# Editing a nanobody against a bacterial polymer-forming cytoskeletal protein

The target was a bacterial polymer-forming cytoskeletal protein, with this sequence: MSDVIVIDGDMTTFKPSFGAATVVVRPGRITASGKARVLGKLACVVGDETSVSVAGCMYSAGPYSIPGTGTLSIASLAANQQAGTCQTGSKKLLLKGGSFTARFTVSVPAMQPPPGPGSPIPDPTPTYSGSGSFVATDATVKAG

The starting nanobody, numbered sequentially along its chain: EVQLVESGGGLVQAGGSLRLSCVASGITFSYYSSAWYRQPPGNERDWVATILSGITNYADSVKGRFTVSRDNAKNTLYLQMNSLEPEDTATYYCWDMINFIWGQGTLVTVSS

The predicted pose of the binder on its target:
Amino acid sequence: MSDVIVIDGDMTTFKPSFGAATVVVRPGRITASGKARVLGKLACVVGDETSVSVAGCMYSAGPYSIPGTGTLSIASLAANQQAGTCQTGSKKLLLKGGSFTARFTVSVPAMQPPPGPGSPIPDPTPTYSGSGSFVATDATVKAG
Amino acid sequence: EVQLVESGGGLVQAGGSLRLSCVASGITFSYYSSAWYRQPPGNERDWVATILSGITNYADSVKGRFTVSRDNAKNTLYLQMNSLEPEDTATYYCWDMINFIWGQGTLVTVSS
């Protein structure tokens, strides 16, 4: 009934598939916003996922084969990543859980090469959705 | 001189297989995005597959049937096409980011 708590400095991983986009992913890192500790470890709370940001990742998307760049972030947590009964202050503890929804935000659009003379066509899509997970560094720290 | 040369096209029955090759001279494929496109008769050029830093992606119409790969020793991009259907009939082109050029293409005809 319990799951591993996400603590300050834990890593995130991202799957490279973001719908039509393929992203050359790198791991992220989460920072705890508060001072609460569970068994001596600085615990992350719901909301701390907004600290995860991985800039400068290359991507391509369908016909846009000329790579662009963008930023990986967490769009939303799964329900099993939020403690049901364990809180610190008014905020729920953040759990490892399963997969969160990831967001890839385009900075420099990927481009479609033209079939003849002309300019490359930029990818008009500003964001792509994907998934990722937390990598807990201390599996002994758990909550419900 | 930088060139992209496609080969391996031909006439094949539905359900058959072909392996297309694209040989690059004057450059290597290993650091850049490379892709296959196809142009059905009377239609615009469509995206087929991309390999970006070893990560492959495919058009929905070819997923599970086509595989893009690269052989760095031979400086060659491949497209393995299995379970071919008549709607796969097209001239197939490779494209490479660094050259911003297209080859002449190789014709694939899939008969029913």

All structures and outcomes here were computed, and none was measured in an experiment.

## Candidate 1: S33L

In the binder's CDR1, S33 hydrogen-bonded to the backbone of target S65 and rested against target P67. The S33L variant was predicted to bind worse than the starting design, which remained the running best.

No reliable binding pose emerged. Leucine cannot make serine's side-chain hydrogen bond, and its extra bulk may have been awkward so close to the target backbone.

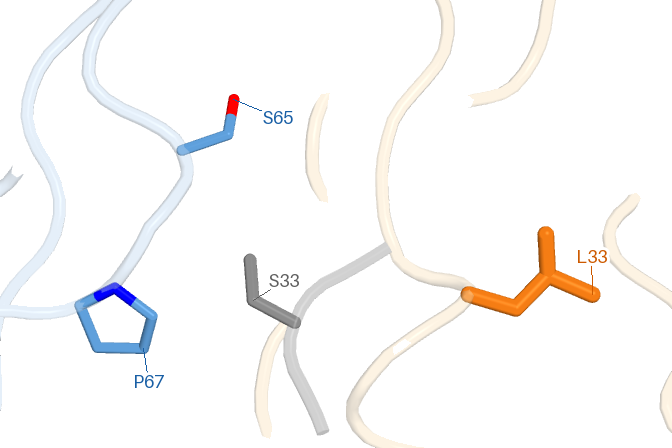
S33L beside target S65 and P67, overlaid on the earlier pose, with the old side chain in gray, the new one in orange and target residues in blue. These views use one predicted model apiece and draw its polar contacts as dashes; some don't hold up in repeat predictions, and the text doesn't count them.

## Candidate 2: L52V

L52, in CDR2, sat against four target residues: V24, Y59, S60 and P67. Compared with the running best, the L52V variant's predicted binding was judged far worse, and the edit was dropped.

The variant's position on the target was uncertain. Valine is also hydrophobic, but it is shorter and branches closer to the backbone. This site probably depended on leucine's particular size and shape.

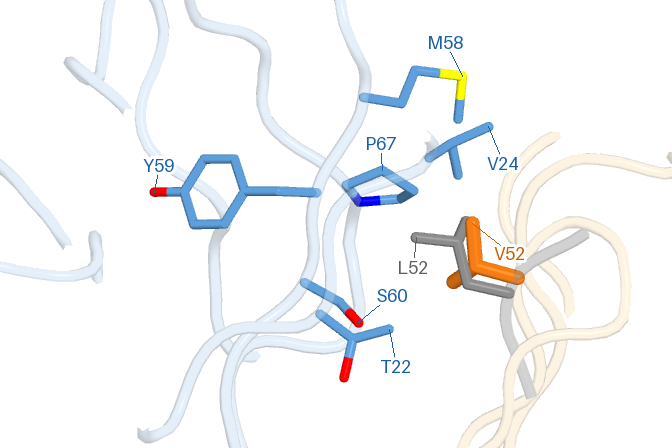
L52V with target T22, V24, M58, Y59, S60 and P67.

## Candidate 3: I55Q

Further along CDR2, I55 lay against target T22. Once I55Q was introduced, the nanobody became a much weaker binder in the prediction, so isoleucine stayed.

The complex could not be modelled with confidence. A flexible side chain ending in a polar amide was probably a poor substitute for a compact hydrocarbon here, since burying an amide is costly without hydrogen-bond partners.

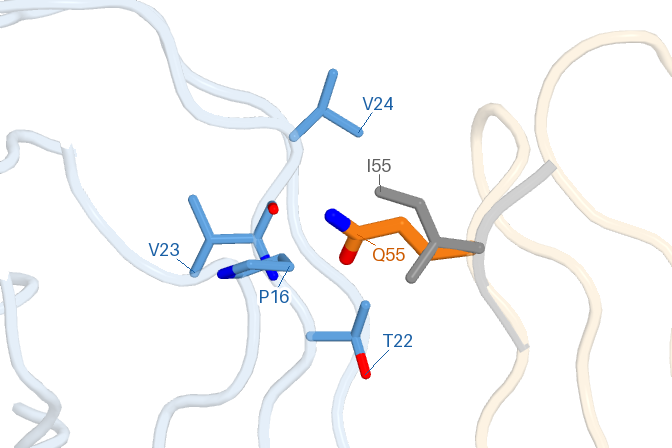
I55Q overlaid on the earlier pose, near target P16, T22, V23 and V24.

## Candidate 4: A35L

A35, in CDR1, only grazed target S65. With A35L, the binder was predicted to be far looser than the running best, and the edit was set aside.

No dependable pose was found. A light contact need not mean spare room: a larger side chain may have crowded target S65 or the binder residues around it.

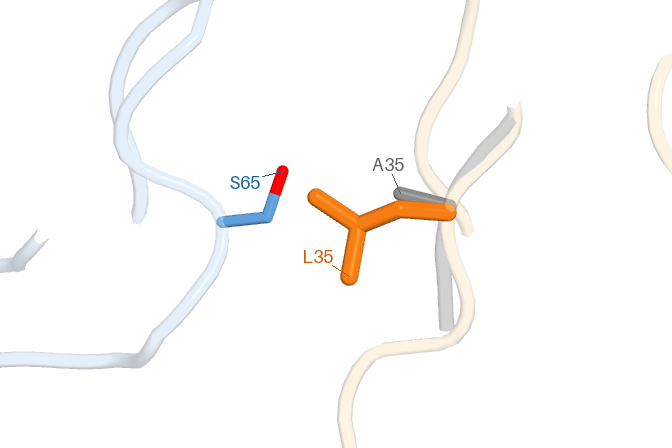
A35L overlaid on the earlier pose, next to target S65.

## Candidate 5: L52Y/N57D

Two CDR2 residues changed together: L52, which touched target V24, Y59, S60 and P67, and N57, which hydrogen-bonded to the backbone of target A20. The binder carrying L52Y/N57D fell far short of the running best in predicted binding, and neither edit was kept.

Its placement on the target was unresolved. Tyrosine may have been too bulky, while aspartate adds a negative charge and lacks asparagine's hydrogen-bond donor. This candidate could not separate the two effects.

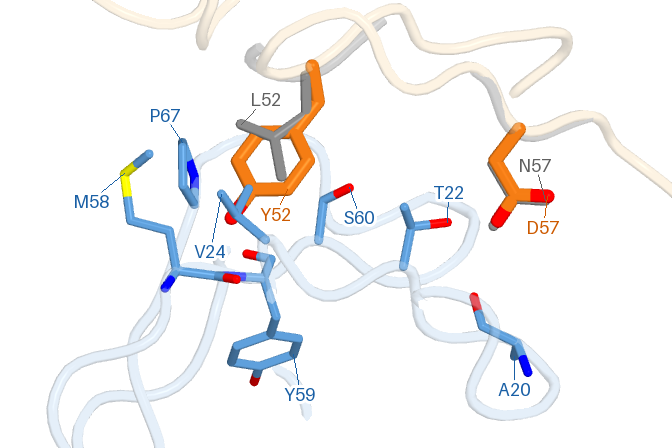
L52Y/N57D overlaid on the earlier pose, with target A20, T22, V24, M58, Y59, S60 and P67.

## Candidate 6: S33A/T50I

Both original residues hydrogen-bonded to target S65: S33 from CDR1, which also touched target P67, and T50 from CDR2. S33A/T50I sharply reduced predicted affinity, leaving the starting design as the running best.

The model offered no trustworthy pose. Removing two hydroxyls at once may have left target S65 short of polar partners, though either edit could have done most of the damage.

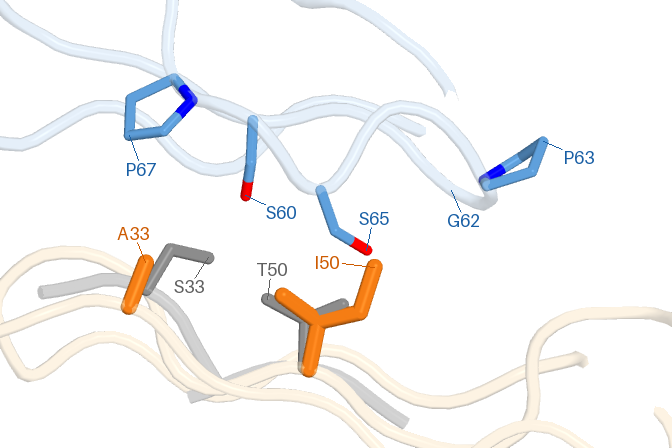
S33A/T50I overlaid on the earlier pose, with target S60, G62, P63, S65 and P67.

## Candidate 7: S53I

S53, in CDR2, made only glancing contact with target V24 and M58. The S53I variant was predicted to bind better and became the running best.

Isoleucine settled against both residues. Valine and methionine offer a nonpolar surface, which the larger hydrophobic side chain probably covered more effectively than a small, polar serine could.

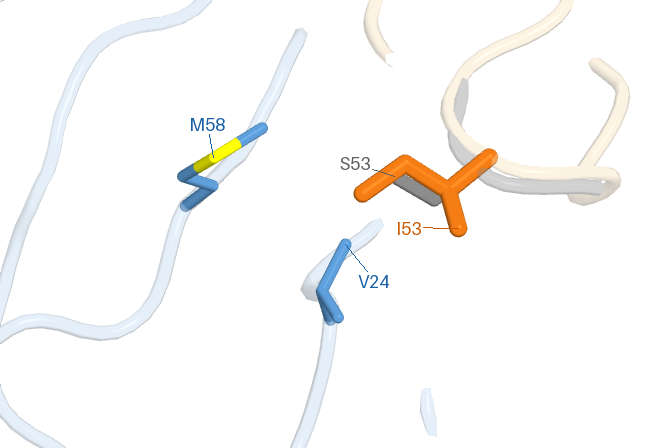
S53I with target V24 and M58.

## Candidate 8: Y32F

Y32, in CDR1, leaned on target M58. Set against the running best, the Y32F variant's predicted binding was judged worse, and tyrosine was retained.

Phenylalanine kept the M58 contact, and binder M97 even gained one with target I66. The only chemical loss was a hydroxyl, and the contacts did not explain why it mattered.

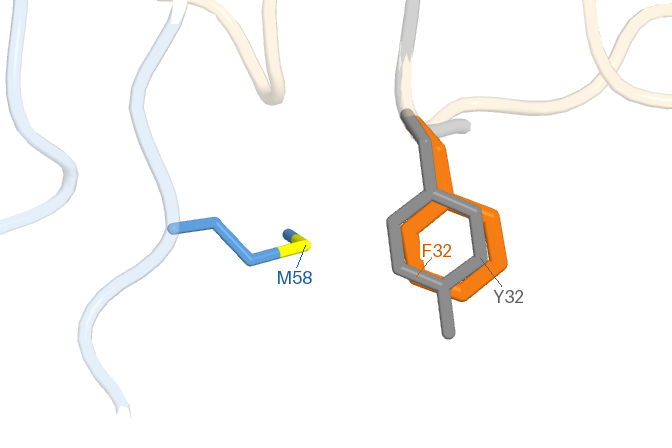
Y32F beside target M58.

## Candidate 9: M97A

M97, in CDR3, rested on target P67. With M97A in place, the nanobody became a tighter binder in the prediction, and this version, which also carried S53I, took over as the running best.

Alanine touched target I66 instead. Binder Y32 gained contact with target P67, and binder F100 with target P120. Meanwhile, binder T50 lost its hydrogen bond to target S65, and binder W95 lost contact with the same residue. Removing a long side chain may have let the surfaces settle into a better overall fit, even at the cost of a hydrogen bond.

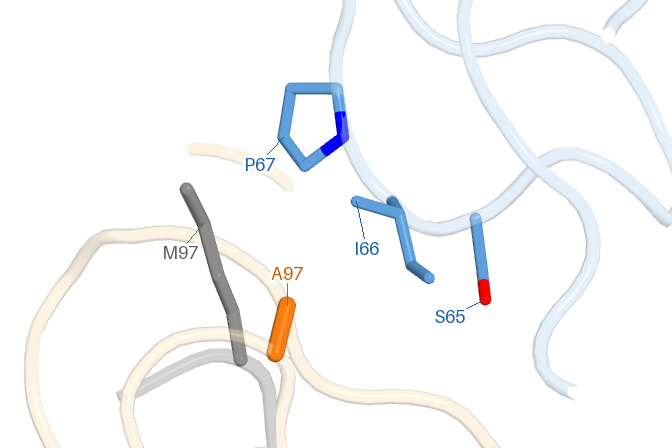
M97A with target S65, I66 and P67.

## Candidate 10: Y32R/A97S

Y32 in CDR1 now touched target M58 and P67, while A97 in CDR3 touched target I66. The Y32R/A97S binder was predicted to be far looser than the running best, so both edits were discarded.

Serine still met I66, but arginine found no lasting contact, and binder W102 lost its packing against target P114 and P115. Trading an aromatic ring for a charge beside nonpolar residues was a plausible cause, although the serine may have contributed too.

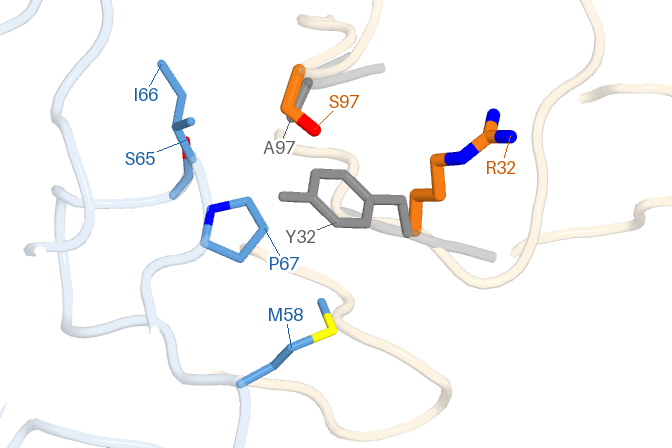
Y32R/A97S with target M58, S65, I66 and P67.

## Candidate 11: N99H

N99, in CDR3, had no consistent contact with the target. Carrying N99H, the binder roughly matched the running best in predicted binding, and the edit was not adopted.

Histidine did not engage the target either. With no interaction lost or gained, this position probably had little influence on the interface.

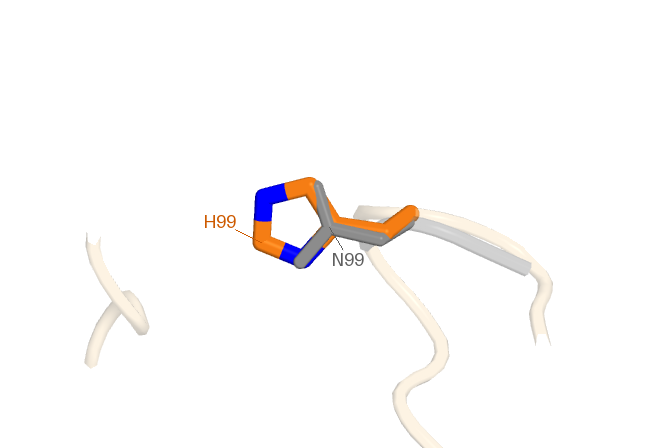
N99H, with no target residue close enough to be drawn.

## Candidate 12: N57Y

In the running best, N57 of CDR2 hydrogen-bonded to target T22 and to the backbone of target A20. N57Y lowered predicted affinity by a large margin and was rejected.

Tyrosine made plenty of contact, lying against target T22, S60, A61 and G62 and hydrogen-bonding to S60 and the A61 backbone. However, both original hydrogen bonds were gone. The small amide apparently suited this spot in a way that a longer list of contacts could not replace.

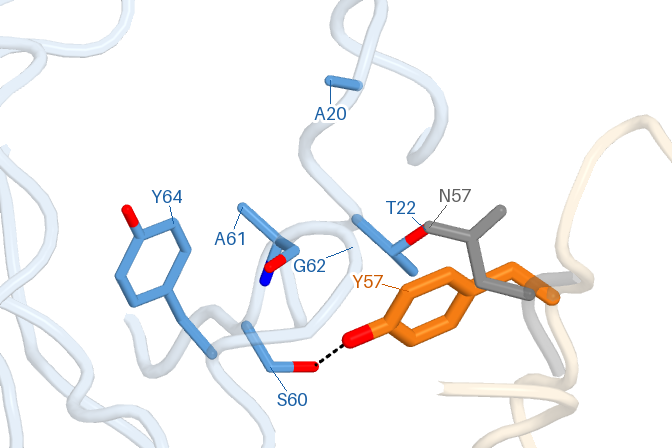
N57Y with target A20, T22, S60, A61, G62 and Y64.

## Candidate 13: A35M

This candidate returned to A35, the CDR1 residue that just brushed target S65. The A35M variant was predicted to bind far worse, and the running best stood.

As with leucine, no convincing pose was obtained. Methionine is unbranched and more flexible, so the shared result suggested a shortage of room for any side chain that large.

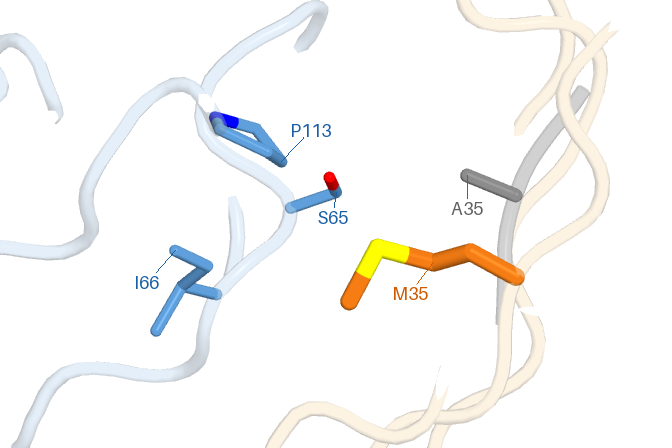
A35M with target S65, I66 and P113.

## Candidate 14: L52Y

Here L52 was changed on its own, at its CDR2 site against target V24, Y59, S60 and P67. The L52Y variant's predicted binding was judged far worse than that of the running best, so leucine stayed.

The pose was again uncertain. In this background, tyrosine caused a large loss without N57D. Taken with the valine result, that pointed to a closely fitted site, sensitive to both shrinking and enlarging the side chain.

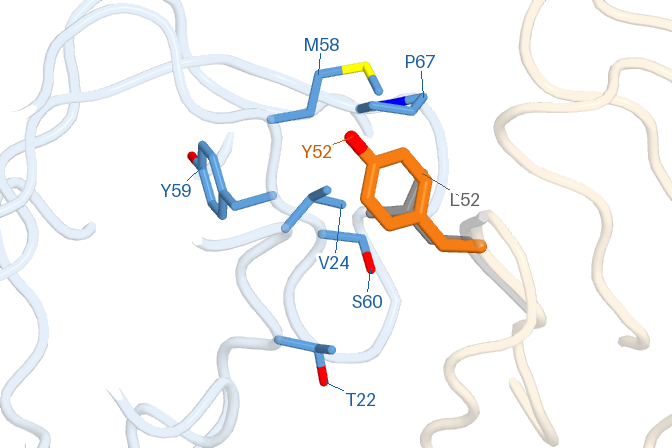
L52Y overlaid on the earlier pose, with target T22, V24, M58, Y59, S60 and P67.

## Candidate 15: I55L

By this stage, I55 in CDR2 touched both T22 and V24 of the target. Introducing I55L made the nanobody a tighter binder in the prediction, and the edit joined S53I and M97A in the running best.

Leucine kept both contacts and also reached target P16. It has the same atoms as isoleucine but branches further from the backbone, which probably placed its nonpolar tip better. Unlike glutamine, it preserved the position's hydrophobic character.

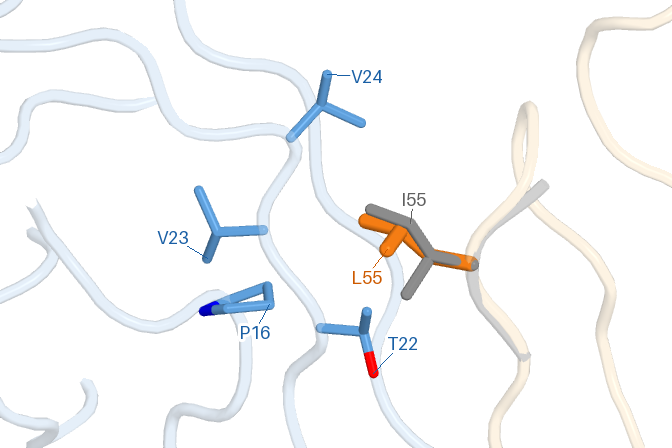
I55L with target P16, T22, V23 and V24.

## Candidate 16: I53F/I98L

I53 in CDR2 now rested on target M58 alone, and I98 in CDR3 had no persistent target contact. The I53F/I98L binder was predicted to be tighter than the running best, and both edits were carried forward.

Phenylalanine spanned target V24 and M58, while L98 remained without a steady contact. A broad ring covering that nonpolar patch would be a natural explanation, but neither edit was tested alone, and an indirect effect of L98 could not be excluded.

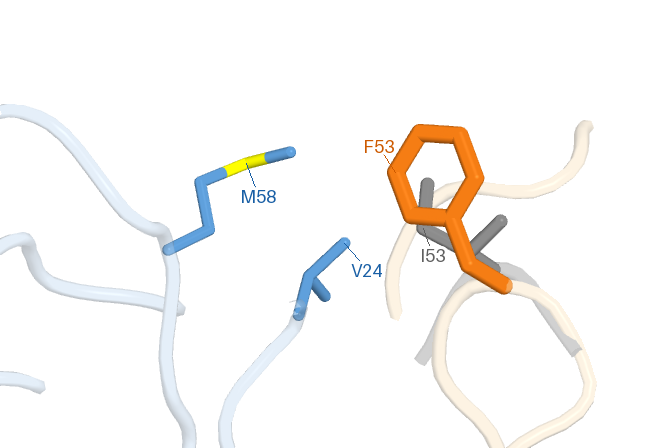
The I53F edit of I53F/I98L, with target V24 and M58.

## Candidate 17: L52F/W95G

L52 in CDR2 lay against target V24, Y59 and P67, and W95 in CDR3 against target I66 and P113. With L52F/W95G, the binder fell well behind the running best in predicted binding, and the pair was dropped.

Phenylalanine kept leucine's partners and added target T22, M58 and S60, but glycine made no stable contact. Binder L55 also lost target P16, and binder W102 no longer packed against target P114 and P115. Removing tryptophan may have left a hollow, and the ring at 52 may have shifted the fit, but their shares of the loss were unknown.

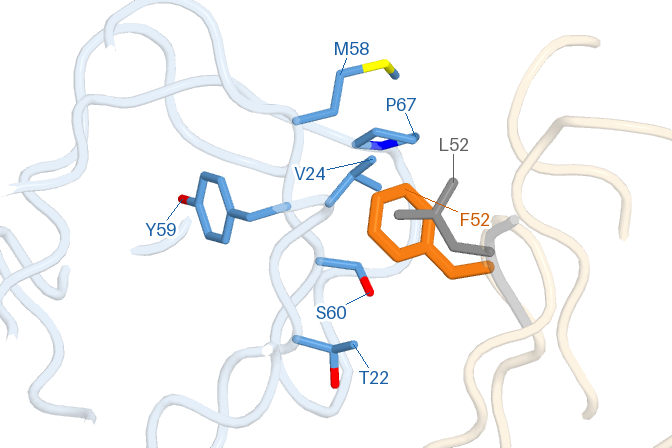
The L52F edit of L52F/W95G, with target T22, V24, M58, Y59, S60 and P67.

## Candidate 18: F100K

F100, in CDR3, touched target I66. F100K left predicted affinity about the same, and the running best was unchanged.

Lysine formed no regular contact with the target. The phenylalanine contact therefore seemed to contribute little, perhaps because binder W95 and A97 also covered I66.

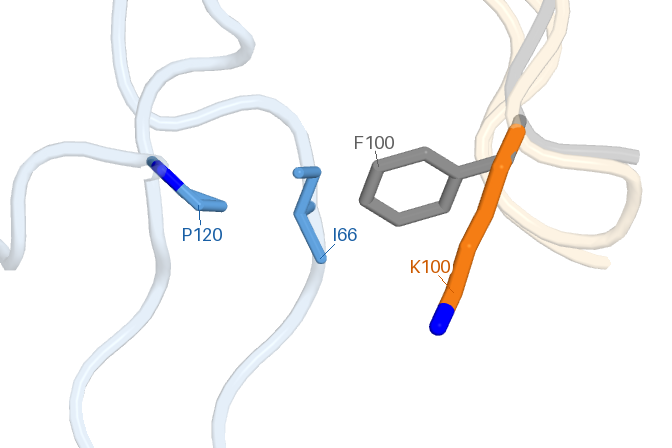
F100K with target I66 and P120.

## The final design

The best design overall was candidate 16, which differed from the start by S53F/I55L/M97A/I98L. It was predicted to bind far better than the starting nanobody, and its interface was modelled with confidence.

Its sequence: EVQLVESGGGLVQAGGSLRLSCVASGITFSYYSSAWYRQPPGNERDWVATILFGLTNYADSVKGRFTVSRDNAKNTLYLQMNSLEPEDTATYYCWDALNFIWGQGTLVTVSS

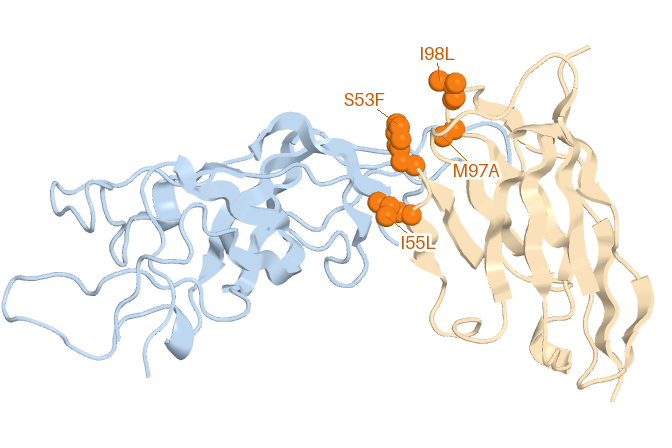
The final complex, with the target in pale blue, the binder in pale orange and the side chains that differ from the start as orange spheres.

## What this target wants from a binder

The predictions favored a well-fitted hydrophobic CDR2: leucine at 52 against target V24, Y59 and P67, a large nonpolar residue at 53 over target V24 and M58, and leucine at 55 reaching target P16, T22 and V24. Around these, they favored tyrosine at 32 against target M58 and P67, and small polar side chains at 33 and 57, with S33 bonding to the target S65 backbone and N57 to target A20 and T22. Alanine was preferred at 35 and 97.

The framework carried much of the remaining modelled interface. Binder Y37 and W47 hydrogen-bonded to the target's G62–S65 stretch, while binder R45 and W102 lay against the prolines of target P113–P115. These four were never edited, so their importance was inferred from contacts alone. W95, against target I66 and P113, also looked worth keeping, though it was only changed as part of a pair.

The predictions argued against bulk at 33, 35 and 57, resizing L52, and a polar amide at 55. They also disfavored losing the hydroxyl at 32, or those at 33 and 50 together. Positions 99 and 100 tolerated the substitutions tried. Across these candidates, the predictions favored side chains that matched the local shape and polarity, and extra contacts alone were no guarantee of a gain.